The starting design was a nanobody set against a DUF1488 family protein from Alcaligenaceae.

Target sequence: MGVDESVKYQISPARIIFSFHTAENQKVIAQVSLYALERLVGRELRNADMCLEAYVLHKEAIHSVVLDRRGTSDSELITVTLPDVLKIKLTANEASLDAS

Starting nanobody: QVQLVESGGGVVQAGGSLRLSCAASGSTSGIKQMAWYRQAPGNVRRLVAAISIRLGIINYEDSVRGRFTISRDNAENTVSLQMNSLKPEDTAIYYCNVVRANRRYFEVRSSWGQGTQVTVSS

A model of the two together, with the target as the first chain:
Amino acid sequence: MGVDESVKYQISPARIIFSFHTAENQKVIAQVSLYALERLVGRELRNADMCLEAYVLHKEAIHSVVLDRRGTSDSELITVTLPDVLKIKLTANEASLDAS
Amino acid sequence: QVQLVESGGGVVQAGGSLRLSCAASGSTSGIKQMAWYRQAPGNVRRLVAAISIRLGIINYEDSVRGRFTISRDNAENTVSLQMNSLKPEDTAIYYCNVVRANRRYFEVRSSWGQGTQVTVSS
């Protein structure tokens, strides 16, 4: 069933702070930088709404990075950054699906 | 609340095609993404394809790229998944997913369909 996830856009530095639950139902809090999000979608993100949509579009890959890194330390806040994203195979297609 | 009604699942032979459809109704304002996920037995639910509403960008899982096409009909709040060149490893329960953002982007909420079985026999 639907599980609410918190998502917050922050300024200075620009990033998305988010939470999700693992398969073991543990709550995880992490963040992803603006530059990482821009690399994932291949374009500039000029406002919070665009950043939110970029996060949502790629959240499975972003969560996977968090879970992979979390396995080495439970106590650190994890930030998904550009180096992390460079390891993710970018699969975003050029979007021309709906202009409306 | 968003209600999701899925259709189009079934049994096909490898190499065949299916088209899944999902209609969203109820509180549909604030939708940020419409997507299809799938879950094979013994595995976690995984993204298959997603459409970002404002960005207009599509994200496909690598294994379906070039074979599956996600599309959206704005007028009916409907998302479809055209699945061509189906393989036995595509066998799974397919779930429609809609993500809405609450005010001020403090919370996103997923709504899920009940799922539709897709079985690809070799």
């Amino acid at each position: 069933m639907g599980v609410d996830e918190s998502v917050k856009y922050q300024i200075s530095p620009a990033r998305i702070i988010f939470s999700f639950h693992t398969a073991e139902n543990q709550k995880v809090i992490a963040q992803v930088s603006l530059y990482a999000l821009e690399r994932l979608v291949g374009r500039e993100l000029r406002n919070a709404d665009m950043c939110l949509e970029a996060y949502v579009l790629h959240k499975e890959a972003i969560h996977s990075v968090v879970l992979d890194r979390r396995g080495t330390s439970d106590s650190e806040l994890i930030t998904v950054t550009l180096p992390d994203v460079l390891k993710i195979k970018l699969t975003a297609n050029e979007a021309s699906l709906d202009a409306s | 609340q968003v209600q999701l009604v899925e259709s189009g699942g079934g049994v096909v032979q490898a190499g065949g095609s299916l088209r899944l459809s999902c209609a969203a109704s109820g509180s549909t304002s604030g939708i940020k993404q419409m997507a299809w996920y799938r879950q094979a037995p013994g595995n976690v639910r995984r993204l298959v394809a997603a459409i970002s509403i404002r960005l207009g960008i599509i994200n496909y899982e690598d294994s379906v790229r070039g074979r599956f096409t996600i599309s959206r009909d704005n007028a009916e709040n409907t998302v479809s998944l055209q699945m061509n060149s189906l393989k036995p490893e595509d066998t799974a329960i397919y779930y429609c997913n809609v993500v809405r953002a609450n005010r001020r982007y403090f919370e996103v909420r997923s709504s899920w369909g009940q799922g539709t079985q897709v079985t690809v026999s070799s």

Residues are numbered sequentially along each chain, not by an antibody scheme. All structures and binding outcomes here came from computer models, and none was measured.

The nanobody's CDR1 and CDR2 lay against a target helix bearing Asp49, Glu53, Val56 and Leu57, while framework Tyr37 hydrogen-bonded to the target's Glu60. CDR3 paired backbone to backbone with the target's strand at Glu5 and Val7.

## A50F+I58M

With A50F+I58M, the complex was predicted to form less readily. In CDR2, Ala50 had only grazed the target's Leu57, and Ile58 its Ala92 and Ala95. The variant could not be placed reliably, so the cause stayed unclear.

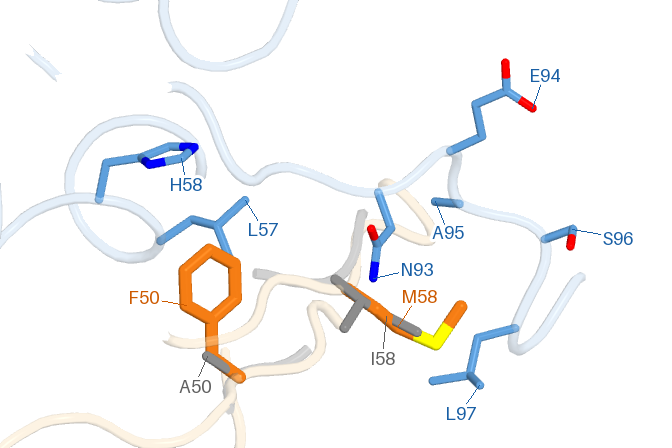
A50F+I58M laid onto the earlier pose near the target's Leu57 and Ala95, with old side chains gray, new ones orange and target residues blue. The close-ups each come from a single predicted structure, whose polar contacts are dashed; only those that persist from model to model count as bonds in the text.

## K32L+S52A

Variant K32L+S52A had higher predicted affinity and became the working design. In CDR1, Leu32 gave up lysine's salt bridge to the target's Asp49 but still packed against Leu52 and Glu53. In CDR2, Ala52 traded serine's hydrogen bond to the target's Glu53 for packing, and stayed against Leu57. Nonpolar groups may suit this helix face, though the pose also shifted and neither mutation can take sole credit.

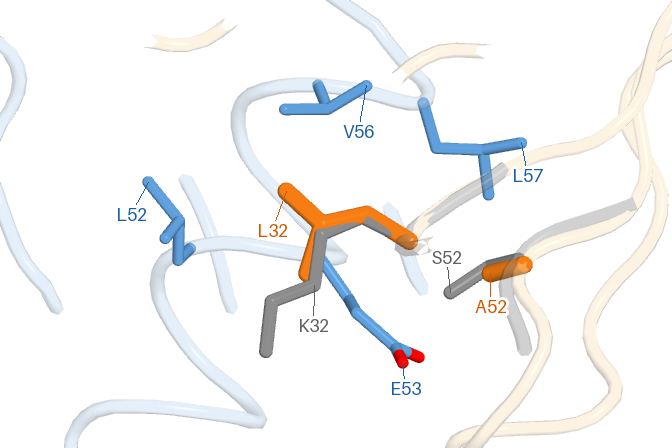
K32L+S52A by the target's Leu52, Glu53 and Leu57, with the old binder laid onto the new pose.

## A52E+I57L

Under A52E+I57L, predicted affinity fell sharply, and no dependable pose emerged. The binder's Ala52 had rested on the target's Glu53, so a glutamate there plausibly met charge repulsion. Replacing the binder's Ile57 may also have disturbed its fit against the target's Val41, Arg43 and Leu57.

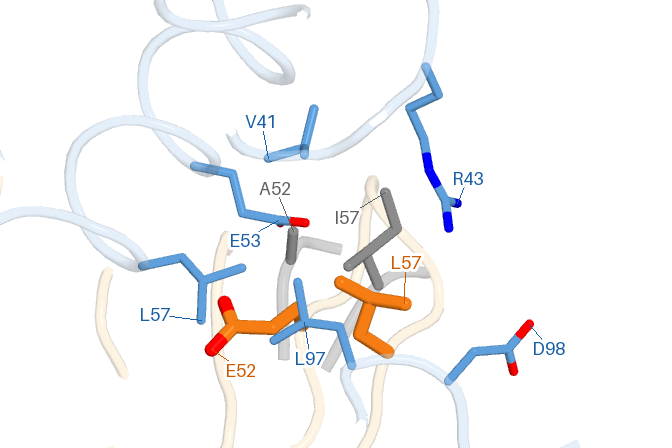
A52E+I57L near the target's Val41, Arg43, Glu53 and Leu57.

## A52S+V108I

For A52S+V108I, predicted binding held steady, and the working design stayed. The restored Ser52 only brushed the target's Glu53 and Leu57. In CDR3, Val108 had packed against the target's Val7, Tyr9, Leu52 and Val56. In a shifted pose, Ile108 lay on Glu5 and Val7, and its backbone hydrogen bond moved from Val7 to Glu5.

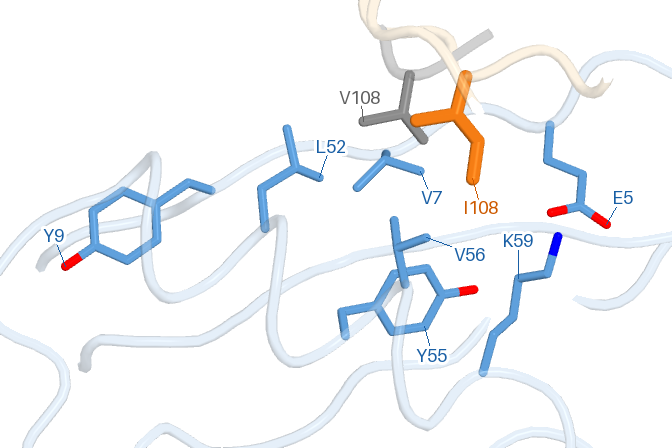
V108I beside the target's Glu5, Val7 and Tyr9.

## L32N+S110R

The L32N+S110R variant was expected to bind less strongly than the working design. Polar Asn32 kept contact with the target's Glu53 but lost its hydrophobic Leu52. In CDR3, Arg110 lacked serine's backbone bond to the target's Glu5 and brought a positive charge near Lys59. Either change could have hurt.

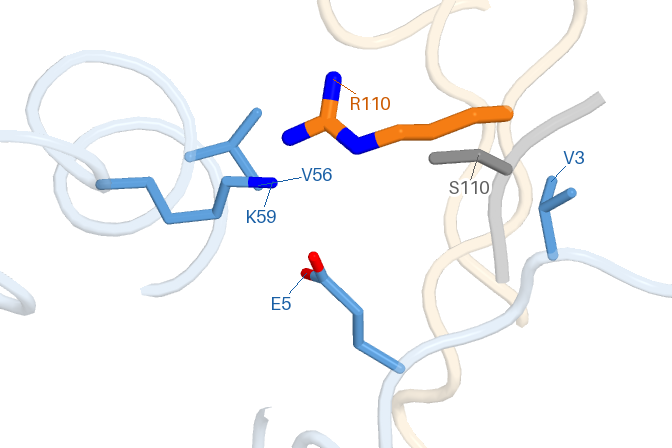
S110R near the target's Glu5 and Lys59.

## Y105I+F106W

The computed verdict on Y105I+F106W was essentially unchanged binding, so it was not kept. In CDR3, Ile105 had no lasting contact, whereas tyrosine had hydrogen-bonded through its backbone to the target's Lys8. Trp106 packed on the target's Val7 and Lys8, pairing with the backbone of Val7 where phenylalanine had paired with Tyr9. The loop seemed able to settle along the strand in more than one way.

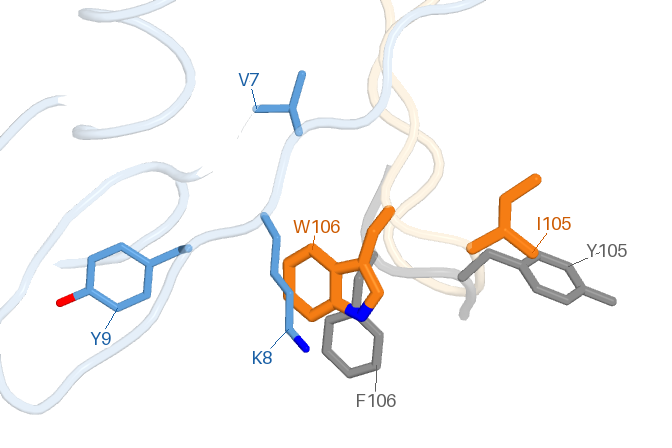
Y105I+F106W along the target's Val7, Lys8 and Tyr9.

## A52Y+R54I

After A52Y+R54I, the modelled complex formed about as readily, leaving the working design in place. Tyr52 packed on the target's Glu53 and Leu57 as alanine had, so there was room for a ring. In CDR2, Ile54 lost arginine's salt bridge to the target's Asp49 but kept the backbone bond to Glu53 and packed on Asp49, Met50 and Glu53, perhaps in compensation.

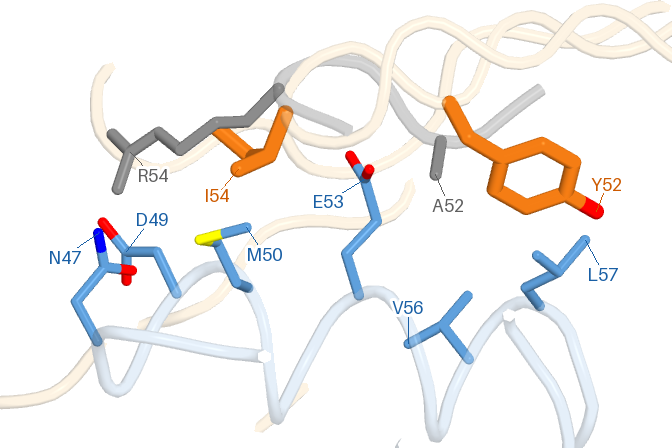
A52Y+R54I against the target's Asp49, Met50, Glu53 and Leu57.

## A50I+R54V

Variant A50I+R54V had similar predicted affinity and was also set aside. Ile50, like alanine, hardly reached the target's Leu57. Val54 behaved like isoleucine, packing on the target's Asp49, Met50 and Glu53 while preserving the backbone bond. Again, the arginine's charge looked dispensable.

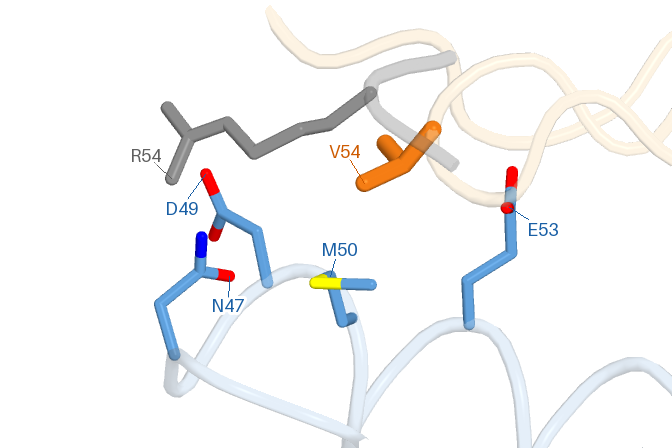
R54V beside the target's Asp49, Met50 and Glu53.

## A50S+L55Q

Under A50S+L55Q, expected affinity dropped steeply, with no trustworthy pose. The binder's Ala50 had been peripheral, but Leu55 in CDR2 had nestled among the target's Leu45, Met50, Glu53 and Ala54. Putting a polar amide into that largely hydrophobic patch was the likelier problem.

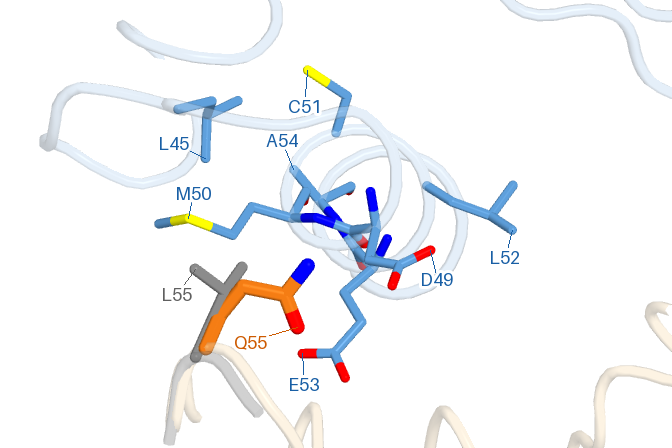
L55Q laid onto the earlier pose, near the target's Leu45, Met50 and Ala54.

## L55E+R103E

For L55E+R103E, predicted binding deteriorated badly, and the binder found no convincing placement. Glu55 would put a charge in leucine's patch, beside the target's Glu53. In CDR3, Glu103 replaced an arginine that had formed a salt bridge with the target's Asp49. Both plausibly set acid against acid.

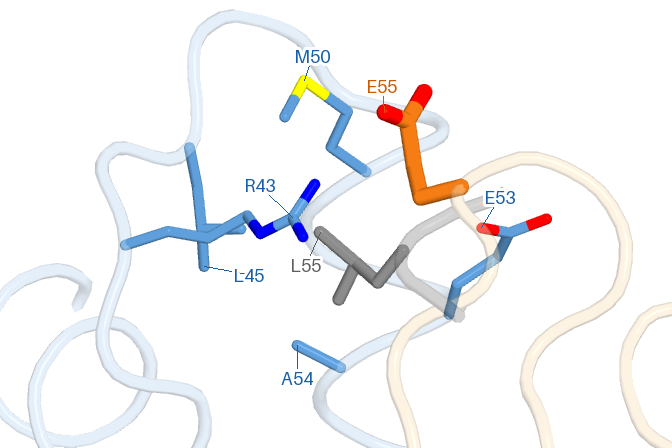
L55E near the target's Leu45, Met50 and Glu53.

## I53R+V108W

The I53R+V108W variant was predicted to bind more weakly than the working design. In CDR2, Arg53 only skimmed the target's Glu53, as isoleucine had, and formed no salt bridge. Trp108 lay against the target's Tyr55 and Lys59, abandoning valine's packing and backbone bond at Val7. The ring may have been too large for the space between strand and helix.

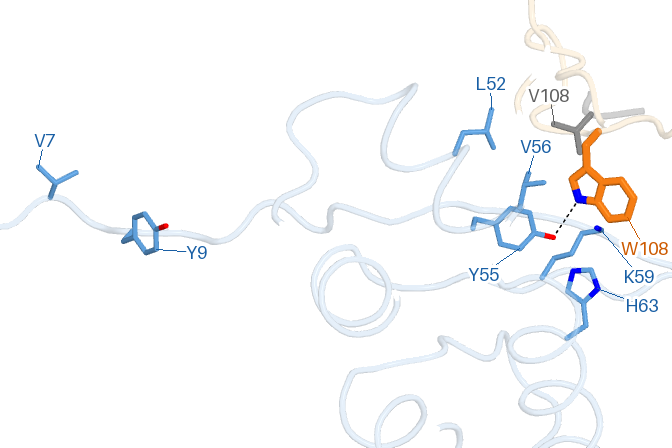
V108W among the target's Val7, Tyr55 and Lys59.

## I53R+L55Y

The modelled verdict on I53R+L55Y was reduced binding. Arg53 again made little contact. As the pose shifted, Tyr55 gained a hydrogen bond to the target's Asn47 but lost leucine's packing on Leu45 and Ala54 and its backbone bond to Arg43. That suggested a poorer fit, although I53R could have contributed to both of these declines.

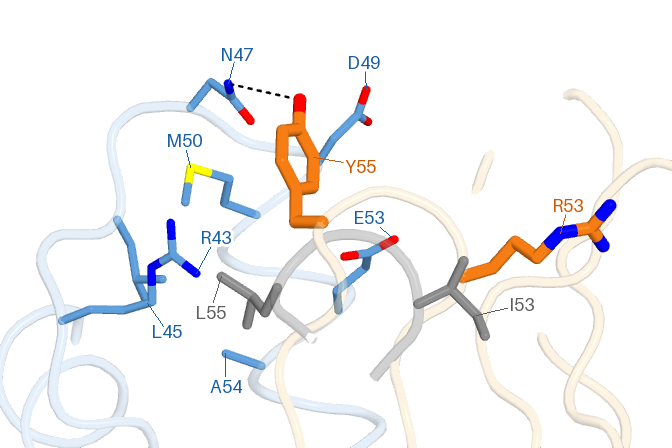
I53R+L55Y near the target's Leu45, Asn47 and Glu53.

## V99I+V108T

With V99I+V108T, the complex was computed to form about as readily, and the working design stood. In CDR3, Ile99 packed on the target's Val56 just as valine had. Thr108, close to valine in shape, stayed on the target's Val7 and paired with the backbone of Glu5 in a shifted pose. Compact, branched side chains seemed to keep position 108 on the strand.

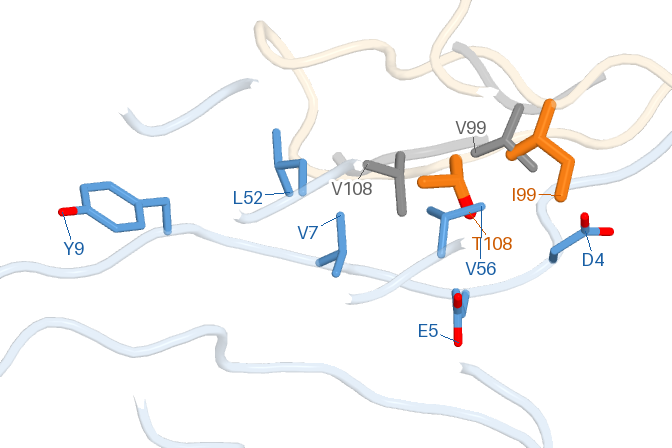
V99I+V108T by the target's Glu5, Val7 and Val56.

## R54P+Y105F

Variant R54P+Y105F had far lower predicted affinity and no reliable pose. Arginine, isoleucine and valine at position 54 had all made a backbone hydrogen bond to the target's Glu53. Proline has no backbone NH to donate and restricts loop shape, which made it the main suspect. Phe105 merely lacked tyrosine's hydroxyl, and that residue's bond to the target's Lys8 had used its backbone.

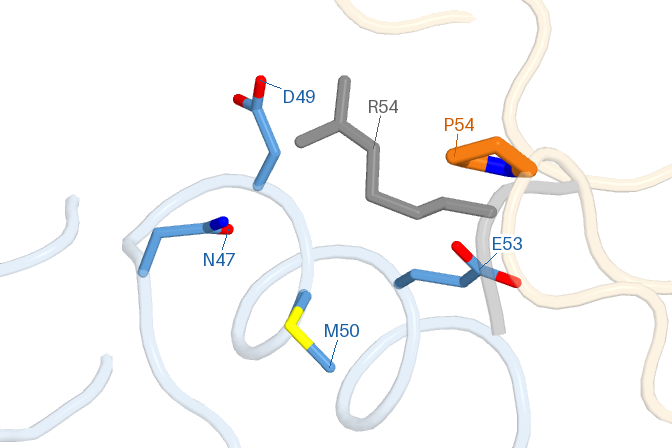
R54P near the target's Asp49, Met50 and Glu53.

## A50L+L55Q

Under A50L+L55Q, modelled affinity went down. Leu50 still only grazed the target's Leu57. Gln55 hydrogen-bonded to the backbone of the target's Glu53 but made none of leucine's packing contacts. The pose moved, and the binder's Leu32 and Ala52 lost packing on the helix too, consistent with Leu55 acting as an anchor.

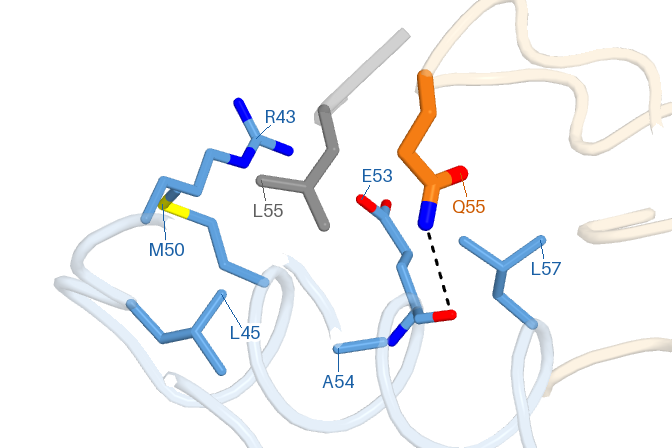
L55Q by the target's Leu45, Met50, Glu53 and Ala54.

## I58T+Y105F

For I58T+Y105F, predicted binding improved, and this became the working design. Thr58 lightly touched the target's Leu57, where isoleucine had held no steady contact, and Phe105 lost the backbone bond to Lys8. The pose shifted, and the binder's Val108 paired with the target's Glu5. These contacts did not clearly explain the gain, but it strengthened the case against proline in R54P+Y105F.

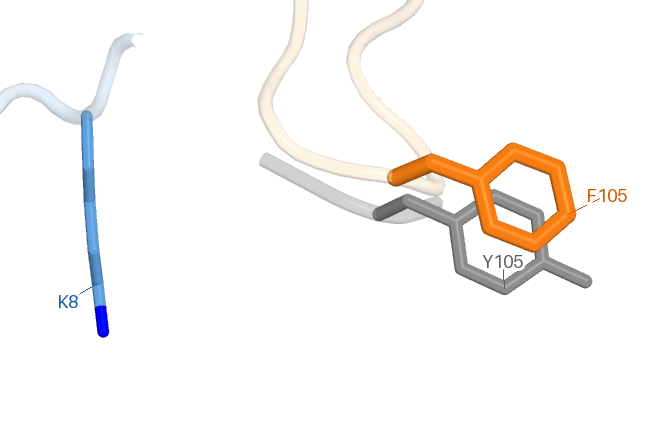
Y105F near the target's Lys8.

## L55F+T58Y

The L55F+T58Y variant was expected to bind much less strongly than the new working design. Phe55 kept packing on the target's Met50, Glu53 and Ala54 but, like tyrosine, lost Leu45 and the backbone bond to Arg43. Tyr58 made only glancing contacts, and the binder's Ile57 came off the target's Arg43. Hydrophobicity alone seemed insufficient at position 55, though Tyr58 may share the blame.

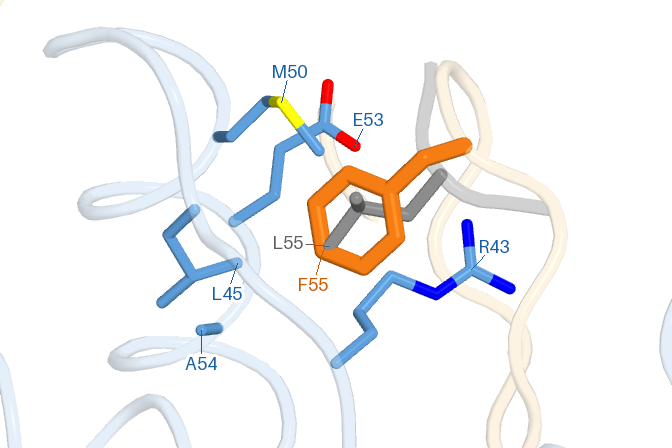
L55F among the target's Arg43, Leu45, Met50 and Ala54.

## Q33V+E107S

The computed verdict on Q33V+E107S was improved binding, and both mutations were kept. In CDR1, Val33 gave up glutamine's hydrogen bond to the backbone of the target's Leu57 and packed on both Val56 and Leu57. In CDR3, Ser107 removed a negative charge near the target's Asp4 and made only light contacts. Better hydrophobic matching, less repulsion or both could explain the gain.

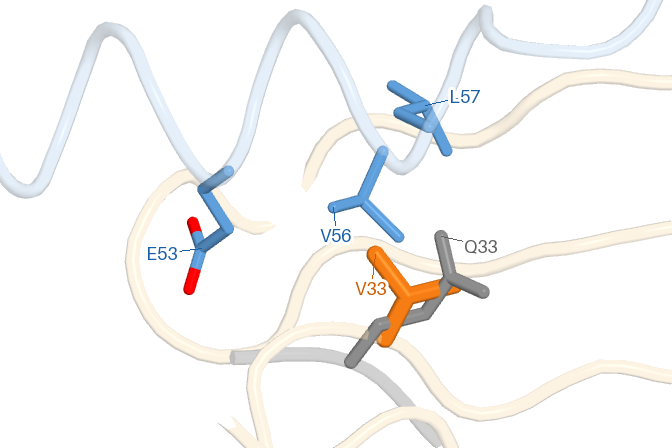
Q33V against the target's Val56 and Leu57.

## What the target wants

The best design carried K32L+Q33V+S52A+I58T+Y105F+E107S. It had a confidently modelled interface and far better predicted binding than the start.

Final nanobody: QVQLVESGGGVVQAGGSLRLSCAASGSTSGILVMAWYRQAPGNVRRLVAAIAIRLGITNYEDSVRGRFTISRDNAENTVSLQMNSLKPEDTAIYYCNVVRANRRFFSVRSSWGQGTQVTVSS

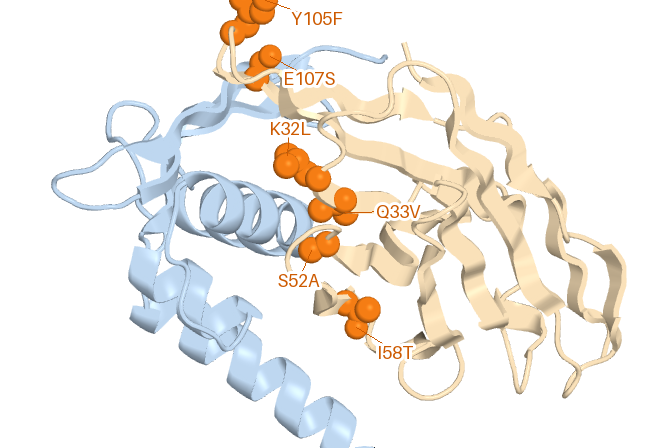
The final complex, with the target pale blue, the binder pale orange and side chains that differ from the start as orange spheres.

Mutations came in pairs, so individual preferences remain inferences. The predictions favored nonpolar side chains along the target's helix: the binder's Leu32 on Leu52, Val33 and Val99 on Val56, and Ala52 and Ile57 on Leu57. The clearest preference was for the binder's Leu55 against the target's Leu45, Met50 and Ala54, since every variant replacing it, whether with a polar, acidic or aromatic residue, fared worse.

The predictions also favored preserving backbone hydrogen bonds. Binder position 54 accepted arginine, isoleucine or valine, each bonded to the target's Glu53, while 106 and a compact, branched residue at 108 paired with the target's strand. Around this core, the binder's Tyr37 hydrogen-bonded to the target's Glu60, and Arg103 and Arg109 formed salt bridges with Asp49 and Asp4.

The models argued against acidic side chains facing the target's Asp4, Asp49 or Glu53, and against a positive charge beside its Lys59. On the binder, they also disfavored proline at 54 and tryptophan at 108.